The starting design is an antibody Fv that sits against the β-strands of an archaeal DUF371 domain-containing protein, using loops from both its heavy and light chains. Every structure and binding outcome here is a prediction, with no laboratory measurement behind it.

Target sequence: MRVVEEIQAFGNPNIQATHRTTLAITKDEQLTKRGDCIVAVKASKGALNLTPRFKEIASRDDATITVIMKVNHKEEVLRGQGSSKLTFRHPNDLVIRKSNYVCNRTLCIHSNKGACDLSREFVVALQNPNQMIVITLIAEVNE

Starting design: VH: QVQLQQSGADLVRPGASVKLSCTASGFIVSDYEIHWVKQRPEQGLEWIGRILALFGIIKYAPKFQDKATLTADTSSNTAYLQLSSLTSEDTAVYYCGRWTPVISWGQGTTLTVSS VL: DIVMTQSQKLMSTSVGDRVSITCKASQIVDVLVAWYQQKPGQSPKPLIYLASKRHTGVPDRFTGSGSGTDFTLTINNVQSDDLADYFCLQDYRLPDTFGAGTKLELK

Co-folded model of the target and the binder:
Amino acid sequence: MRVVEEIQAFGNPNIQATHRTTLAITKDEQLTKRGDCIVAVKASKGALNLTPRFKEIASRDDATITVIMKVNHKEEVLRGQGSSKLTFRHPNDLVIRKSNYVCNRTLCIHSNKGACDLSREFVVALQNPNQMIVITLIAEVNE
Amino acid sequence: QVQLQQSGADLVRPGASVKLSCTASGFIVSDYEIHWVKQRPEQGLEWIGRILALFGIIKYAPKFQDKATLTADTSSNTAYLQLSSLTSEDTAVYYCGRWTPVISWGQGTTLTVSS
Amino acid sequence: DIVMTQSQKLMSTSVGDRVSITCKASQIVDVLVAWYQQKPGQSPKPLIYLASKRHTGVPDRFTGSGSGTDFTLTINNVQSDDLADYFCLQDYRLPDTFGAGTKLELK
């Protein structure tokens, strides 16, 4: 069984996408170069805003999480795992992690990609502040 | 640029096994769900299963659980469908496809099982 | 298994018409429905995913709608190149299941 969320977001000139173990999406508009895990800003949803059904399925230890980012005919696909420790309480941020660390921002753990693993061509497209980014979240359990 | 190239048509005897190949170009096969589908004119499209080799996740439709085996080889960038104990009911066109979250299909492989 | 029913097996149309092809799921499938076009001797081609999103390169005269159990593929301004079989697919619950297809032909 799969459940789906859609998030709309935008690029920013300061997106570097160089963090090795995390990738983040934020509702915030301002981004400094210190935010090296952030790949999308002005997002329509943070962790808190995801539907109850999505949070329920993603909070299972057997859940698989897929994140699809599309911009200007380019796409990146990231995959990770759910966890019973996920809380989805952060109002602005959503974070994909290669580690098993969970906080109120964490969408998924054991991700195959961090921000640095996005292609540099894709990252260049993310640096346009007028470019809309469509982000699809898919949580799946074996039911 | 993104392409799935399937192996050529095959003619096999009942009771044998066959291994159909699906070679990816323009992407790494293990990073994507690769789906397999059987098509017969009177039976339509039947979903066989999918493989996500990155996480070692393989799912089968119940009716293919004992018929089909899905594998992938990262070194050759190829996904495989193995069919065992072939009968005339296995005569079909078989498609592989990359899921994102719509399936983009290869060209198909015609399998004929004949005594 | 979730049954995807395409009640119309054959639809006759004319160039320039608007055609609606329906697909009904036996259980709720949310928006996890895709539509495919297939011409004789060819592999299926993706048209619509997540019920309403067009795949890259699909003309905007193809639109998808619906959620839950009732889904529609609409073709506006039908062209001769649109004469094909059309299948829905649900991937909400295992196993994935296809509709039986709707053939679109000229009057």

Residues are numbered sequentially along each chain, not by an antibody scheme. Target Arg2 is a hub: it forms salt bridges with heavy Glu33 and light Asp91, while heavy Trp99, light Leu32 and light Tyr92 pack around it. The light chain also covers target Met1, Val4 and Glu6, and the heavy chain reaches target Glu75, Val77, Arg79 and Glu140.

## Variant 1: heavy 50 and 52

Changing heavy arginine 50 to tyrosine and heavy leucine 52 to phenylalanine greatly reduces predicted binding. In the parent, meaning the best design so far, these CDR-H2 residues form a salt bridge with target Glu140 and lie against target Arg79, respectively. The variant cannot be placed reliably on the target, so lost charge pairing and added bulk are only possible causes.

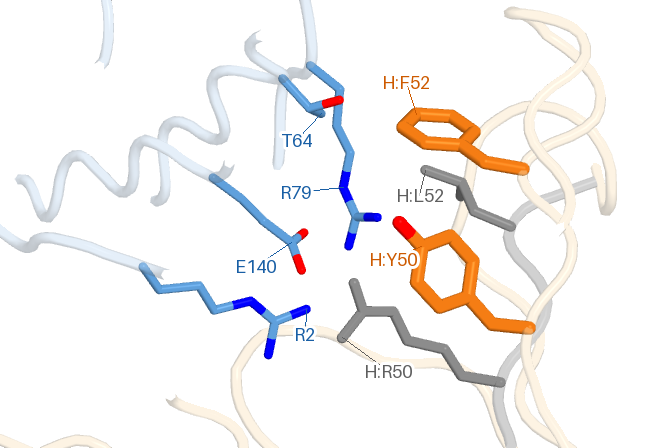
Heavy arginine 50 to tyrosine and leucine 52 to phenylalanine, with old side chains gray, new ones orange, and target Arg2, Thr64, Arg79 and Glu140 blue. In every panel, a dashed line is a polar contact in that particular model; the text follows the consensus of the predictions, so the two can differ.

## Variant 2: heavy 100

With heavy threonine 100 to valine, the design is predicted to bind much more tightly. This CDR-H3 residue trades contact with target Glu75 for packing against target Ile68 and Val77. Valine resembles threonine in shape but has a methyl in place of the hydroxyl, which probably suits these nonpolar neighbors. This variant becomes the parent.

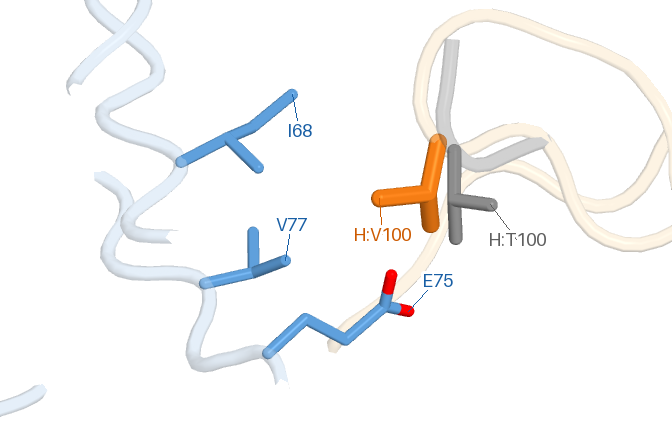
Heavy threonine 100 to valine, with target Ile68, Glu75 and Val77.

## Variant 3: heavy 55 and light 93

Pairing heavy phenylalanine 55 to isoleucine with light arginine 93 to serine is computed to be strongly unfavorable. The CDR-H2 ring spans target Thr64, Arg79, Gly80 and Gln81, whereas isoleucine only grazes Thr64. In CDR-L3, serine loses arginine's packing against target Met1 and its hydrogen bond to the target Glu143 backbone. Either loss could matter, and neither edit is kept.

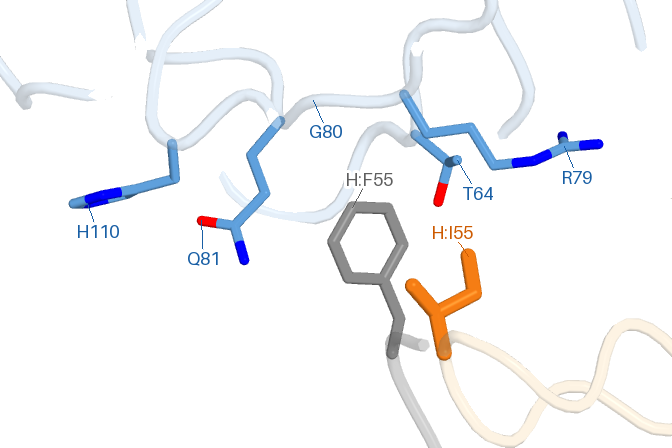
Heavy phenylalanine 55 to isoleucine, with target Thr64, Arg79, Gly80, Gln81 and His110.

## Variant 4: light 50

Light leucine 50 to alanine is predicted to destabilize the complex severely. The CDR-L2 leucine rests on target Val4, and without it no dependable binding arrangement emerges. Alanine is probably too short to cover that hydrophobic spot, and leucine stays.

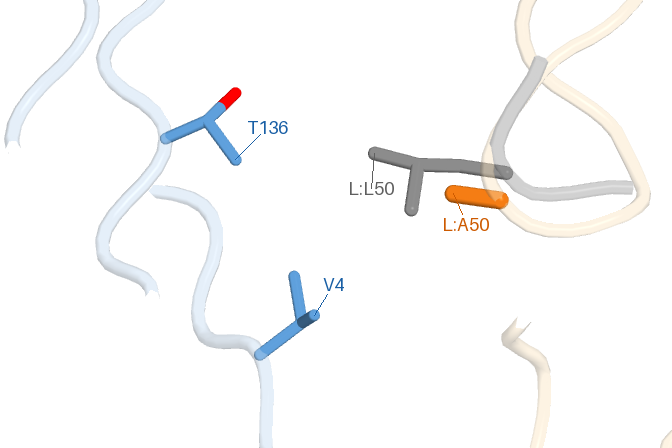
Light leucine 50 to alanine, with target Val4 and Thr136.

## Variant 5: light 96

Light aspartate 96 to leucine leaves predicted binding essentially unchanged. Neither residue makes lasting contact with the target from this CDR-L3 position, which may explain why removing a charge matters so little. The parent is retained.

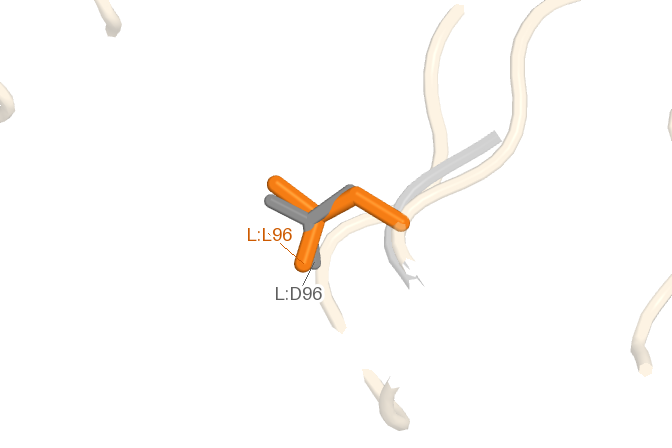
Light aspartate 96 to leucine, with no target residue near enough to draw.

## Variant 6: light 94

After the edit of light leucine 94 to isoleucine, predicted binding is about the same. Both side chains merely brush target Asn142 from CDR-L3, so moving the branch point appears to offer little. The edit is not carried forward.

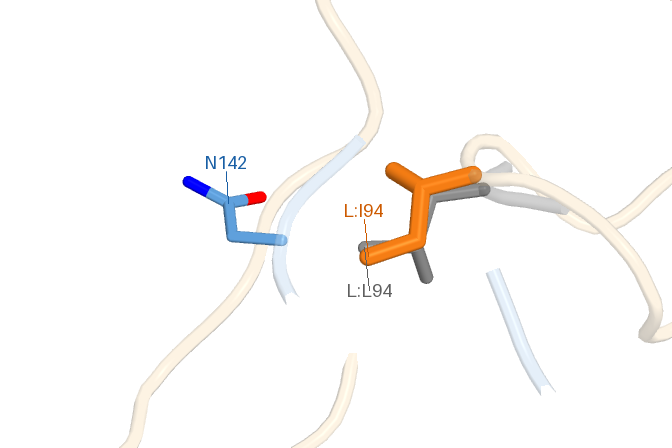
Light leucine 94 to isoleucine, with target Asn142.

## Variant 7: heavy 52 and light 93

The variant combining heavy leucine 52 to phenylalanine with light arginine 93 to leucine is predicted to bind far more weakly. The new residues preserve packing against target Arg79 and Met1, respectively. However, light Leu93 cannot donate the side-chain hydrogen bond to the target Glu143 backbone, and heavy Leu54 loses contact with target Arg79. The missing bond or crowding in CDR-H2 could be responsible. Both edits are dropped.

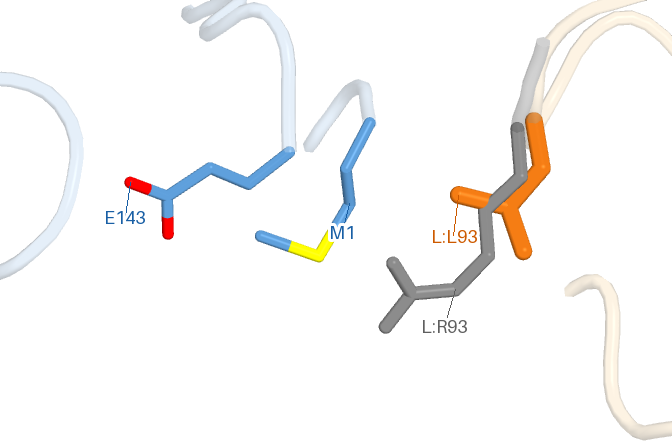
Light arginine 93 to leucine, with target Met1 and Glu143.

## Variant 8: heavy 100

Heavy valine 100 to alanine reduces predicted binding. Valine sits against target Ile68 and Val77, while alanine only skims target Ile68 and Glu75. Together with the threonine comparison, this suggests that the site needs both nonpolar character and enough bulk. Valine remains.

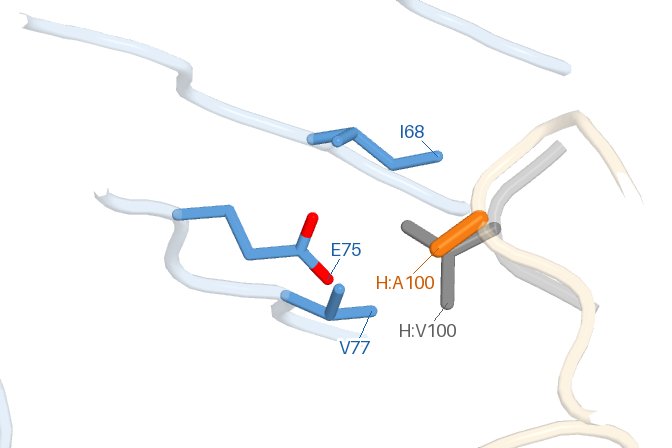
Heavy valine 100 to alanine, with target Ile68, Glu75 and Val77.

## Variant 9: heavy 32

Heavy tyrosine 32 to glutamine is computed to be roughly neutral. Glutamine preserves the CDR-H1 contact with target Val77 and adds a hydrogen bond to target Arg79. Such bonds replace bonds to water, which may be why this one brings no clear gain. The parent keeps tyrosine.

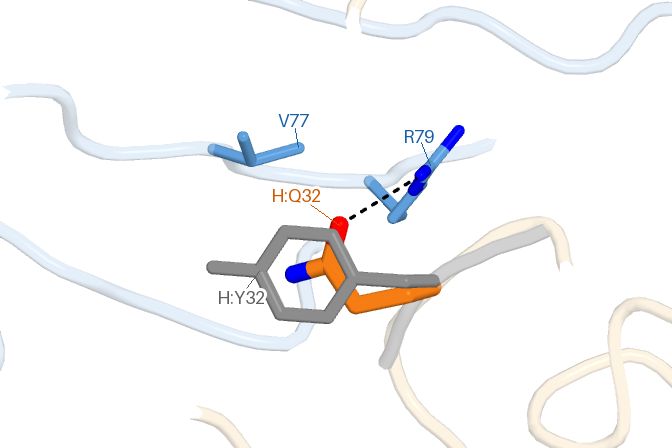
Heavy tyrosine 32 to glutamine, with target Val77 and Arg79.

## Variant 10: heavy 101

Heavy proline 101 to alanine is predicted to stabilize the complex substantially. Local packing does not explain it: proline presses against target Ile68, whereas alanine hardly reaches target Ile68 and Ile138. Nearby, heavy Trp99 gains a backbone hydrogen bond to target Arg79, while heavy Leu52 loses its contact there. Removing proline's constraint may let CDR-H3 settle more favorably. This variant is the new parent.

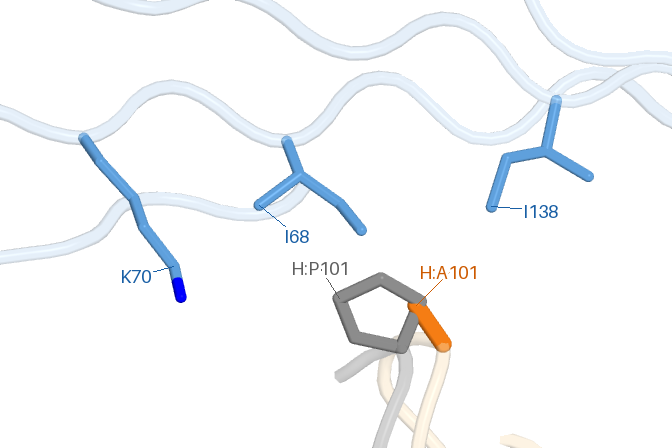
Heavy proline 101 to alanine, with target Ile68, Lys70 and Ile138.

## Variant 11: light 93

With light arginine 93 to lysine, predicted binding is effectively unchanged. In this parent, arginine makes only glancing contact with target Met1 and Glu143, and lysine does likewise. One long, positive side chain apparently substitutes for the other. Arginine is retained.

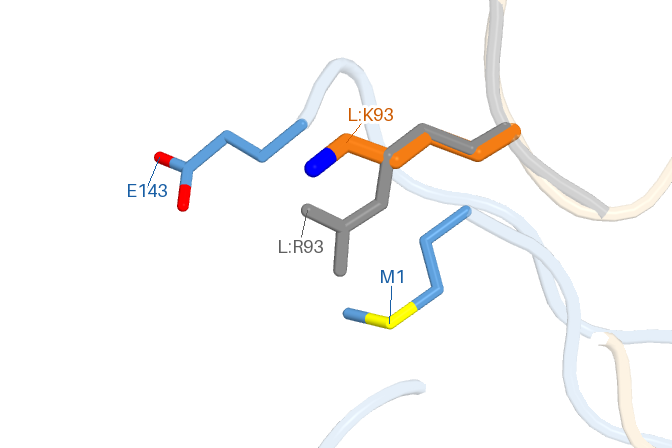
Light arginine 93 to lysine, with target Met1 and Glu143.

## Variant 12: heavy 33 and 50

Together, heavy glutamate 33 to glycine and heavy arginine 50 to tryptophan are computed to be unfavorable. The original residues form salt bridges with target Arg2 and Glu140, respectively, though each also lies near a like charge. Glycine scarcely meets target Arg79, while tryptophan lies against target Glu140 and Asn142 and hydrogen-bonds to the latter. The new contacts seem not to repay the lost salt bridges, including another between heavy Arg98 and target Glu75. The parent stands.

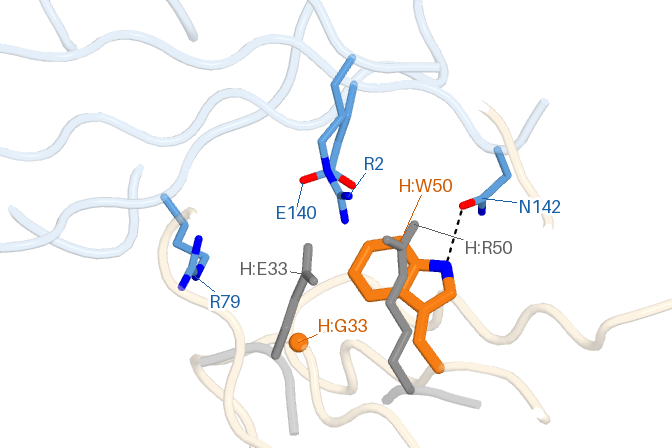
Heavy glutamate 33 to glycine and arginine 50 to tryptophan, with target Arg2, Arg79, Glu140 and Asn142.

## Variant 13: light 32 and 94

Combining light leucine 32 to phenylalanine with light leucine 94 to valine improves predicted binding. The CDR-L1 ring keeps leucine's contacts with target Arg2 and Val4 and adds target Val3 and Ile138. Light 94 goes from no persistent contact to grazing target Glu140, and light Asp91 loses its salt bridge with target Arg2. Broader aromatic packing is a plausible explanation, but neither edit is tested alone. Both enter the parent.

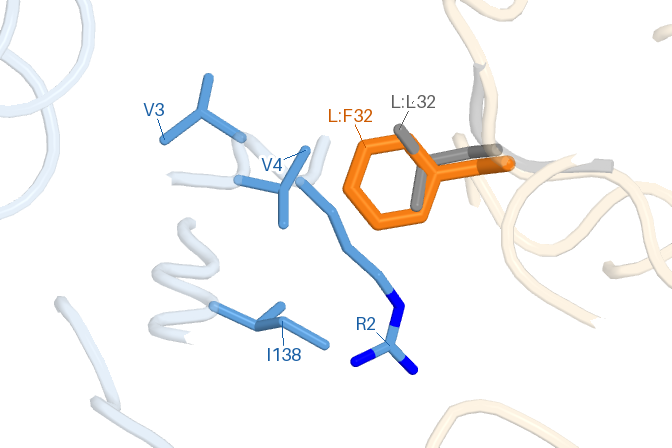
Light leucine 32 to phenylalanine, with target Arg2, Val3, Val4 and Ile138.

## Variant 14: light 92

Light tyrosine 92 to phenylalanine makes little difference to predicted binding. This CDR-L3 residue loses its hydrogen bond to target Arg53 but still packs against target Met1 and Arg2 and pairs with the Arg2 backbone. The hydroxyl therefore looks dispensable, though the edit is not adopted.

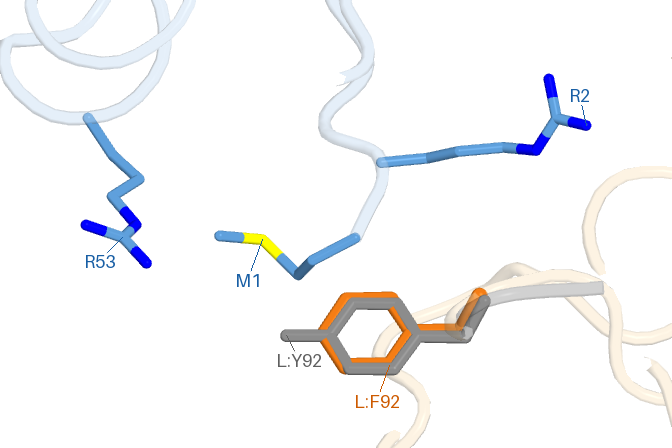
Light tyrosine 92 to phenylalanine, with target Met1, Arg2 and Arg53.

## The final design

Variant 13 is the best overall and is predicted to bind much more tightly than the start. It carries heavy Val100 and Ala101 with light Phe32 and Val94.

Final sequence: VH: QVQLQQSGADLVRPGASVKLSCTASGFIVSDYEIHWVKQRPEQGLEWIGRILALFGIIKYAPKFQDKATLTADTSSNTAYLQLSSLTSEDTAVYYCGRWVAVISWGQGTTLTVSS VL: DIVMTQSQKLMSTSVGDRVSITCKASQIVDVFVAWYQQKPGQSPKPLIYLASKRHTGVPDRFTGSGSGTDFTLTINNVQSDDLADYFCLQDYRVPDTFGAGTKLELK

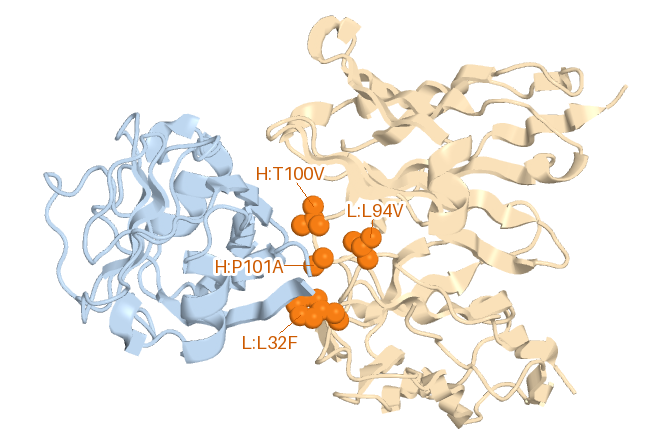
The final complex, with the target pale blue, the binder pale orange, and side chains that differ from the start as orange spheres.

## What this target wants

The predictions favor nonpolar side chains large enough to cover the target's strands: valine at heavy 100 against target Ile68 and Val77, and leucine at light 50 against target Val4. Alanine is disfavored at both, yet preferred to proline at heavy 101. Phenylalanine at light 32, tested only alongside light Val94, joins heavy Trp99 and a ring at light 92 in surrounding target Arg2.

Less certainly, because the evidence comes largely from paired edits, the predictions favor keeping the charges of heavy Glu33 and Arg50, leucine at heavy 52, the ring of heavy Phe55, and a long positive side chain at light 93. They argue against trading salt bridges for bulk, and they give no clear reward for an extra hydrogen bond at heavy 32 or a hydrophobic residue at light 96, which does not steadily reach the target.